Mutations in an antibody against a bacterial cold-shock protein

A tryptophan lies exposed on a strand of the target, a bacterial cold-shock protein, among other aromatic rings and charged side chains. The binder is an antibody Fv, with heavy (HC) and light (LC) chains each numbered sequentially. All structures and binding outcomes here are computed, and none has been checked by experiment.

Target: MKIGQVKWFNDAKGYGFIVADGEDTDVFVHFSQIVMDGFRTLKEGMRVQFEPQQHDRGVMALQVQVLDDAINAIN

Starting design: VH: QVQLQESGPGLVKPSETLSLTCTVSGFSVSDHPWHWVRQAPGKGLEWLGVIRSGGRTKYNTPFTSRLTISVDTSKNQFSLKLSSVTAADTAVYYCARDREDSLDHWGQGTLVTVSS VL: EIVLTQSPDFQSVTPKEKVTITCRASQSIFKQVHWYQQKPDQSPKLLIKHDDELESGIPSRFSGSGSGTDFTLTINSLEAEDAATYYCQQDQNWRSTFGQGTKLEIK

The predicted pose of the binder on its target:
Amino acid sequence: MKIGQVKWFNDAKGYGFIVADGEDTDVFVHFSQIVMDGFRTLKEGMRVQFEPQQHDRGVMALQVQVLDDAINAIN
Amino acid sequence: QVQLQESGPGLVKPSETLSLTCTVSGFSVSDHPWHWVRQAPGKGLEWLGVIRSGGRTKYNTPFTSRLTISVDTSKNQFSLKLSSVTAADTAVYYCARDREDSLDHWGQGTLVTVSS
Amino acid sequence: EIVLTQSPDFQSVTPKEKVTITCRASQSIFKQVHWYQQKPDQSPKLLIKHDDELESGIPSRFSGSGSGTDFTLTINSLEAEDAATYYCQQDQNWRSTFGQGTKLEIK
Repeated sequence: MKIGQVKWFNDAKGYGFIVADGEDTDVFVHFSQIVMDGFRTLKEGMRVQFEPQQHDRGVMALQVQVLDDAINAIN
Repeated sequence: QVQLQESGPGLVKPSETLSLTCTVSGFSVSDHPWHWVRQAPGKGLEWLGVIRSGGRTKYNTPFTSRLTISVDTSKNQFSLKLSSVTAADTAVYYCARDREDSLDHWGQGTLVTVSS
Repeated sequence: EIVLTQSPDFQSVTPKEKVTITCRASQSIFKQVHWYQQKPDQSPKLLIKHDDELESGIPSRFSGSGSGTDFTLTINSLEAEDAATYYCQQDQNWRSTFGQGTKLEIK
């Protein structure tokens, strides 16, 4: 598991990118890997935890979980 | 609105250090990644490097030993230093803003000539 | 390093015709390609970001598509002011590269 920050996410396309802390690697994230209730989305600057997986195109994120301190938690 | 302005000497002697500054207005230099790109006369665009908001840099491979990109948040500027220049470093130098991985704002460019 | 190869290097085109410029990446990428227009003695200008997203203020005759290794810029009805050099760019892993450029002239 790694921690990173959402670089950007496009709701209409259903994907975006994360940058892992201390790395230069762009990590592809598809909405289907976002672990949350309701509409699965991310916002720039959110802190996330994820499992990196290597692909021929680059690295992608599995099981993306938003860390509470990195989002506007409406509790 | 975002505006970028390159400044620095237009003429540099061989073996010396090329030094340029990009002054940013409309946004804090801390809020975005910033790039340097150059273009030799009659040639295409060549990416030099980027500085991220935490100060982390990445340089194009041929320049890793000669290039330094830095930021001055108090002046809202970022800078380029390229050491040991030769005539091959003659080019127009652009600074550019990174927004969501694309370069959406560019300075007007400044020609630097490396000549005796 | 990811090399971007554009085609053609140069094209002379009649106004109102459709123009297609291609950009091929040396390896398949998750990241997208961005397209820039540069007129003589001017700075590059962003046209298309993320393969197919038109930048604000850019005419709708410009469009983009592609994925993986093959990317295209299309000008559906060329206008005289579209005479310029066009560049594709990728930025995977904070290491950007540009294509060599495609120069369009108007007949």

In the starting model, LC F30 nestles among target residues including F17, F28 and M60. Both antibody chains touch target W8, while basic residues of CDR-H2 meet target D24.

Candidate 1. Q: HC R52, in CDR-H2, forms a salt bridge with target D24. What does R52H do? A: It is predicted to diminish binding and is dropped. Histidine only grazes D24, probably because it is too short and too seldom charged to replace arginine.

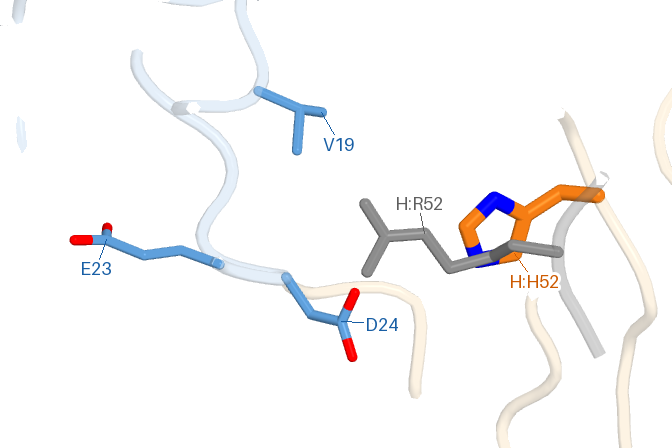
HC R52H is shown near target V19, E23 and D24, with the old side chain gray, the new one orange and target residues blue. Only one of the repeated predictions is pictured each time, with dashes for its possible hydrogen bonds; some don't hold up in repeat predictions, and the text doesn't count them.

Candidate 2. Q: HC E100, in CDR-H3, rests against target W8, close to the like charge of target E44. How does E100W fare? A: It underperforms badly in silico, so the starting design stays. The model cannot place this variant reliably, leaving no contacts to explain the loss, though the bulky ring may not fit.

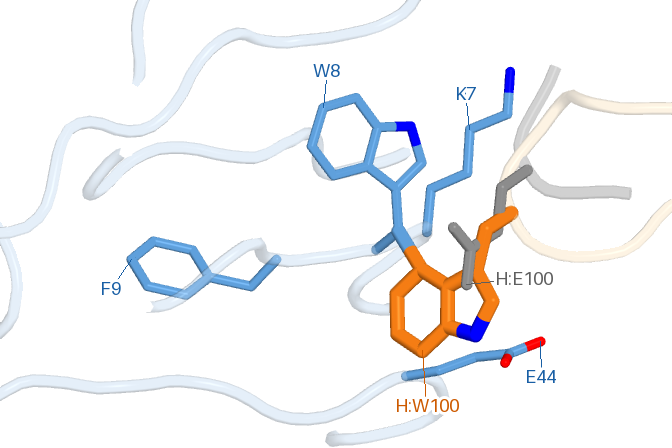
HC E100W is shown with target K7, W8, F9 and E44.

Candidate 3. Q: LC H50, in CDR-L2, lies against target W8 and makes a backbone hydrogen bond to target K13. What follows from H50A? A: The result is a predicted loss, and histidine stays. Alanine keeps the backbone bond but no longer reaches W8, suggesting that the ring's packing matters.

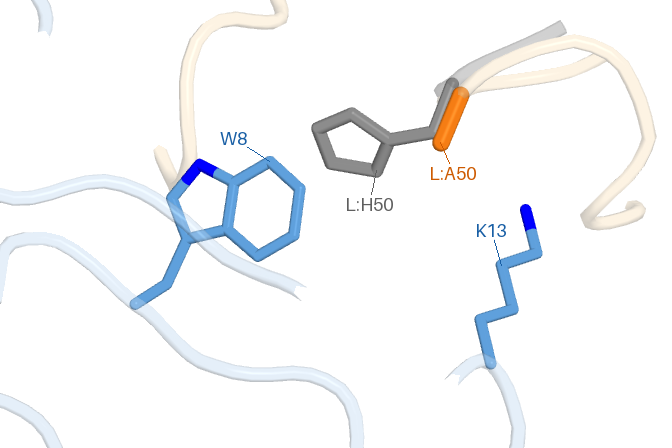
LC H50A is shown with target W8 and K13.

Candidate 4. Q: HC S53, in CDR-H2, has no lasting contact with the target. What does S53K do? A: It is predicted to boost binding and is carried forward. Lysine forms a salt bridge with target E44, and HC E100 no longer sits close to that acid. Added attraction and reduced repulsion may both contribute.

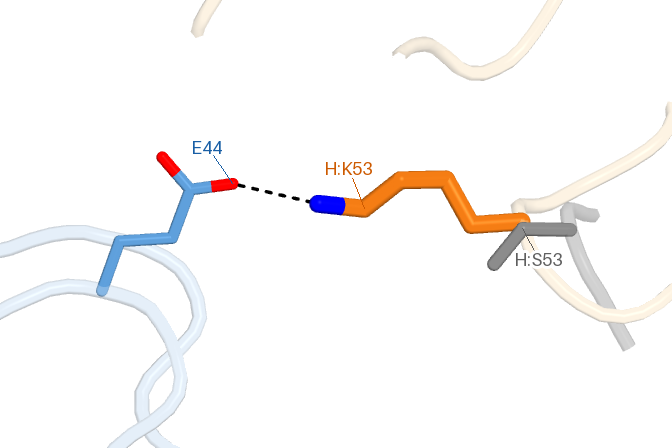
HC S53K is shown with target E44.

Candidate 5. Q: HC D101, in CDR-H3, packs and forms a salt bridge with target K7, and hydrogen-bonds to target W8. How does D101Q compare with the best design so far? A: Predicted binding hardly moves, so aspartate stays. Glutamine touches K7 and W8 and hydrogen-bonds to target W8 and D26. The pose shifts: HC E100 gains contact with target N10, while HC R52 and R56 lose bonds to the target's G22–D24 loop. Gains and losses seem to cancel.

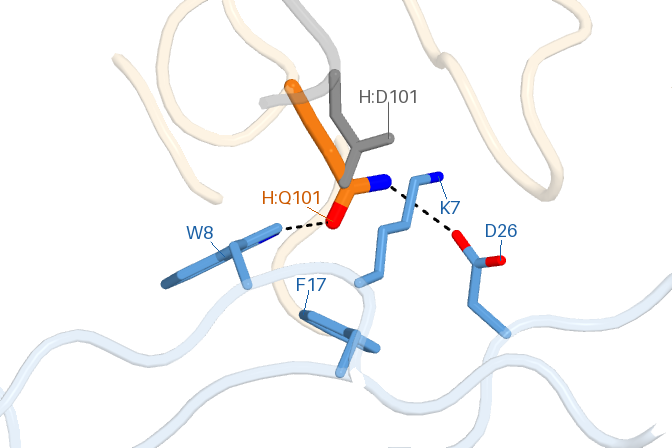
HC D101Q is shown with target K7, W8, F17 and D26.

Candidate 6. Q: LC W94, in CDR-L3, leans on target K7 and D24. What happens with W94F? A: This candidate is predicted to bind more tightly and becomes the best design so far. Phenylalanine keeps both contacts and adds target V19. The smaller ring probably settles more easily against that nonpolar side chain.

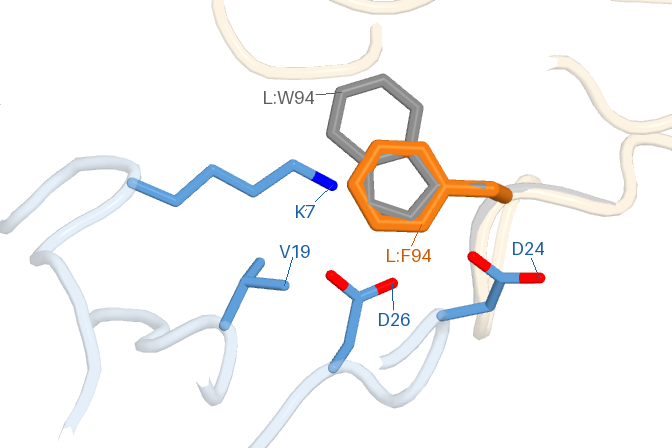
LC W94F is shown with target K7, V19, D24 and D26.

Candidate 7. Q: HC E100 now touches only target W8. What comes of removing its charge with E100Q? A: The designs perform about equally in silico, and glutamate stays. Glutamine lies against W8 too, so this contact apparently needs no charge.

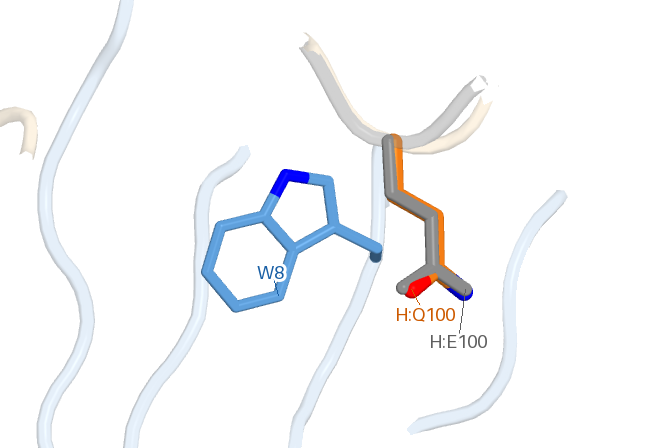
HC E100Q is shown with target W8.

Candidate 8. Q: LC N93, in CDR-L3, holds target D26 through hydrogen bonds involving backbone atoms. What does N93D do? A: It leaves predicted binding about level and is not kept. Aspartate preserves those bonds and touches target T25, but brings negative charge near D26, which may offset the added packing.

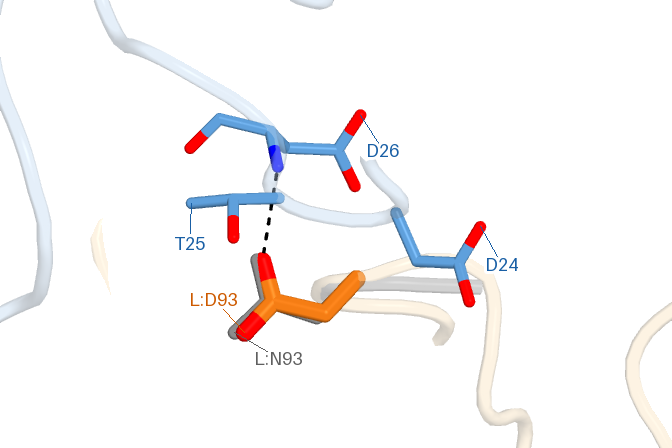
LC N93D is shown with target D24, T25 and D26.

Candidate 9. Q: In the best design so far, HC R52 pairs with target D24 and hydrogen-bonds to the backbone of target E23. How does R52E fare? A: A large predicted loss rules it out. Glutamate finds no stable partner, and LC N93 loses its bonds to target D26. Together with R52H, this suggests that the acidic loop favors a long, positive side chain here and repels a negative one.

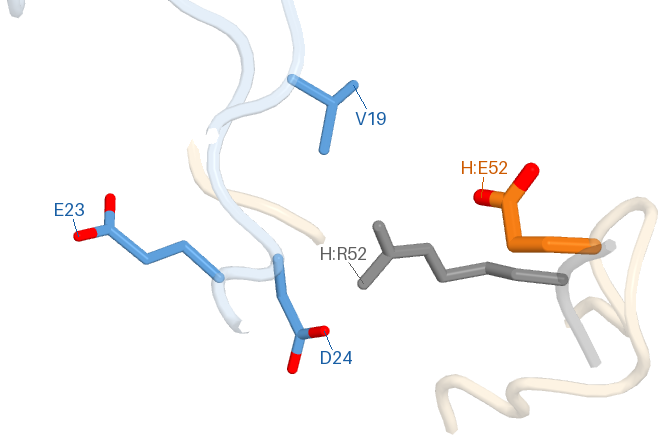
HC R52E is shown with target V19, E23 and D24.

Candidate 10. Q: LC Q32, in CDR-L1, touches target Y15 and hydrogen-bonds to it. What follows from Q32P? A: It outperforms the best design so far in silico and is adopted. Proline gives up Y15 and sits against target W8 and F17. Its compact, nonpolar ring seems to suit these aromatics well enough to outweigh the lost bond.

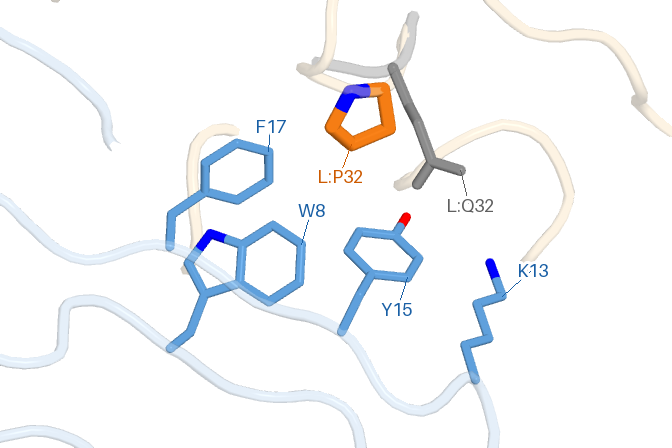
LC Q32P is shown with target W8, K13, Y15 and F17.

Candidate 11. Q: HC E100 still rests on target W8, now shared with LC P32. What does HC E100Q do in this setting? A: Predicted binding is essentially unchanged, and the mutation is set aside. Glutamine keeps W8 and hydrogen-bonds to target E44, which also pairs with HC R99. However, LC D91 comes near the like charge of target D26, perhaps cancelling the benefit.

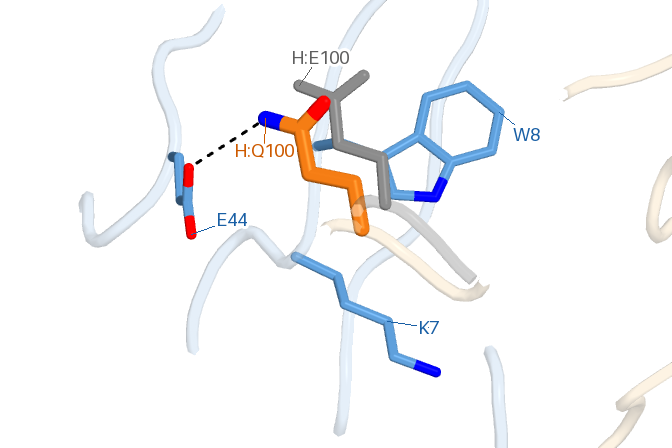
HC E100Q is shown with target K7, W8 and E44.

Candidate 12. Q: What if HC E100, lying against target W8, has its charge reversed by E100R? A: The outcome is a near tie in silico, so glutamate remains. Arginine keeps W8 and forms a salt bridge with target E44, but HC K53 loses its own, and LC D91 again approaches target D26. Swapping E44's partner apparently adds little.

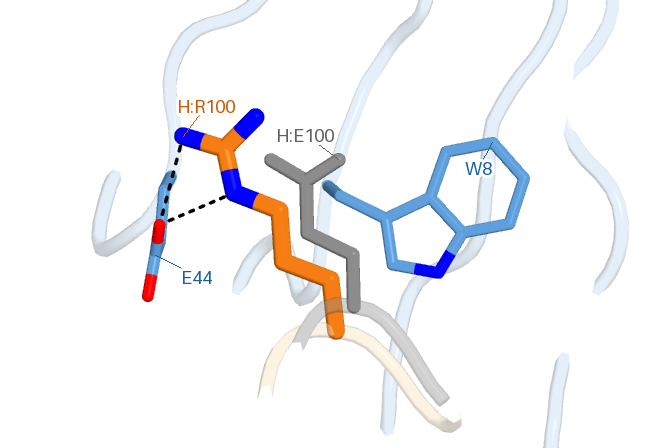
HC E100R is shown with target W8 and E44.

Candidate 13. Q: LC P32 contacts target W8 and F17. How does P32I compare? A: It is predicted to bind more weakly, and proline stays. Isoleucine retains W8 but misses F17. Being nonpolar therefore seems insufficient here, and proline's shape or its restraint on the backbone may matter.

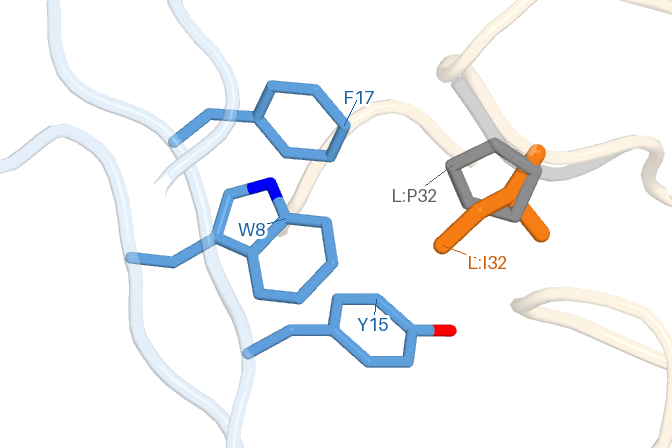
LC P32I is shown with target W8, Y15 and F17.

Candidate 14. Q: LC F94 lies against target K7, V19 and D24. What does F94K do? A: It is predicted to diminish binding sharply and is discarded. Lysine touches only D24. Among other changes, HC K58 loses its salt bridge to D24, and HC D101 and LC D91 sit near the like charge of target D26. A flexible, charged chain probably cannot supply the broad packing surface of either aromatic ring.

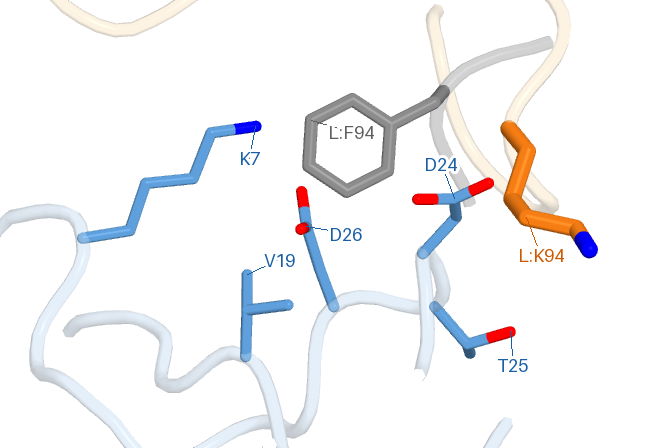
LC F94K is shown with target K7, V19, D24, T25 and D26.

Candidate 15. Q: LC K31, in CDR-L1, touches target F17 and forms a salt bridge with target D26, but lies near the positive target K7. What happens with K31N? A: Predicted binding holds about steady, and lysine is retained. Asparagine keeps F17 and hydrogen-bonds to D26, while LC F30 loses target V59 and LC Q92 loses target R57. Relief from repulsion by K7 may balance these losses and the missing salt bridge.

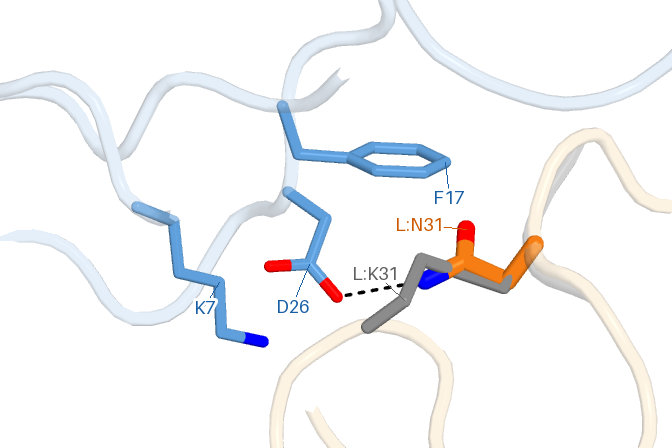
LC K31N is shown with target K7, F17 and D26.

The best design overall carries HC S53K + LC Q32P + LC W94F. It is predicted to bind far more tightly than the start, with a confidently modelled interface.

Final design: VH: QVQLQESGPGLVKPSETLSLTCTVSGFSVSDHPWHWVRQAPGKGLEWLGVIRKGGRTKYNTPFTSRLTISVDTSKNQFSLKLSSVTAADTAVYYCARDREDSLDHWGQGTLVTVSS VL: EIVLTQSPDFQSVTPKEKVTITCRASQSIFKPVHWYQQKPDQSPKLLIKHDDELESGIPSRFSGSGSGTDFTLTINSLEAEDAATYYCQQDQNFRSTFGQGTKLEIK

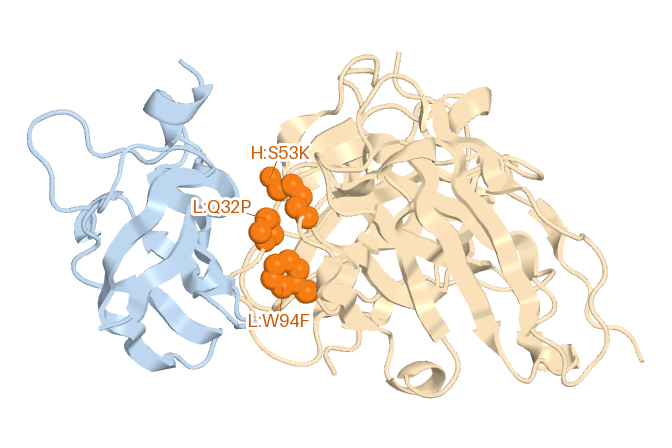
The final complex is shown with the target pale blue, the binder pale orange and side chains that differ from the start as orange spheres.

For this target, the predictions favor well-fitted rings on the exposed strands: proline at LC 32 against target W8 and F17, histidine at LC 50 against W8, and phenylalanine at LC 94 against target K7 and V19. LC F30 also packs extensively, and LC D52 and E53 pair with target K13, though no mutation tests these positions.

They also favor long, positive side chains facing the acidic loops, with HC R52 joining HC R56 and K58 at target D24, and HC K53 meeting target E44. There is latitude at HC 100, HC 101, LC 31 and LC 93, where the polar replacements tried rearrange or preserve contacts without a predicted gain.

The changes to avoid, by these predictions, are histidine or especially an acid at HC 52, tryptophan at HC 100, alanine at LC 50, isoleucine in place of proline at LC 32, and lysine in place of the aromatic ring at LC 94.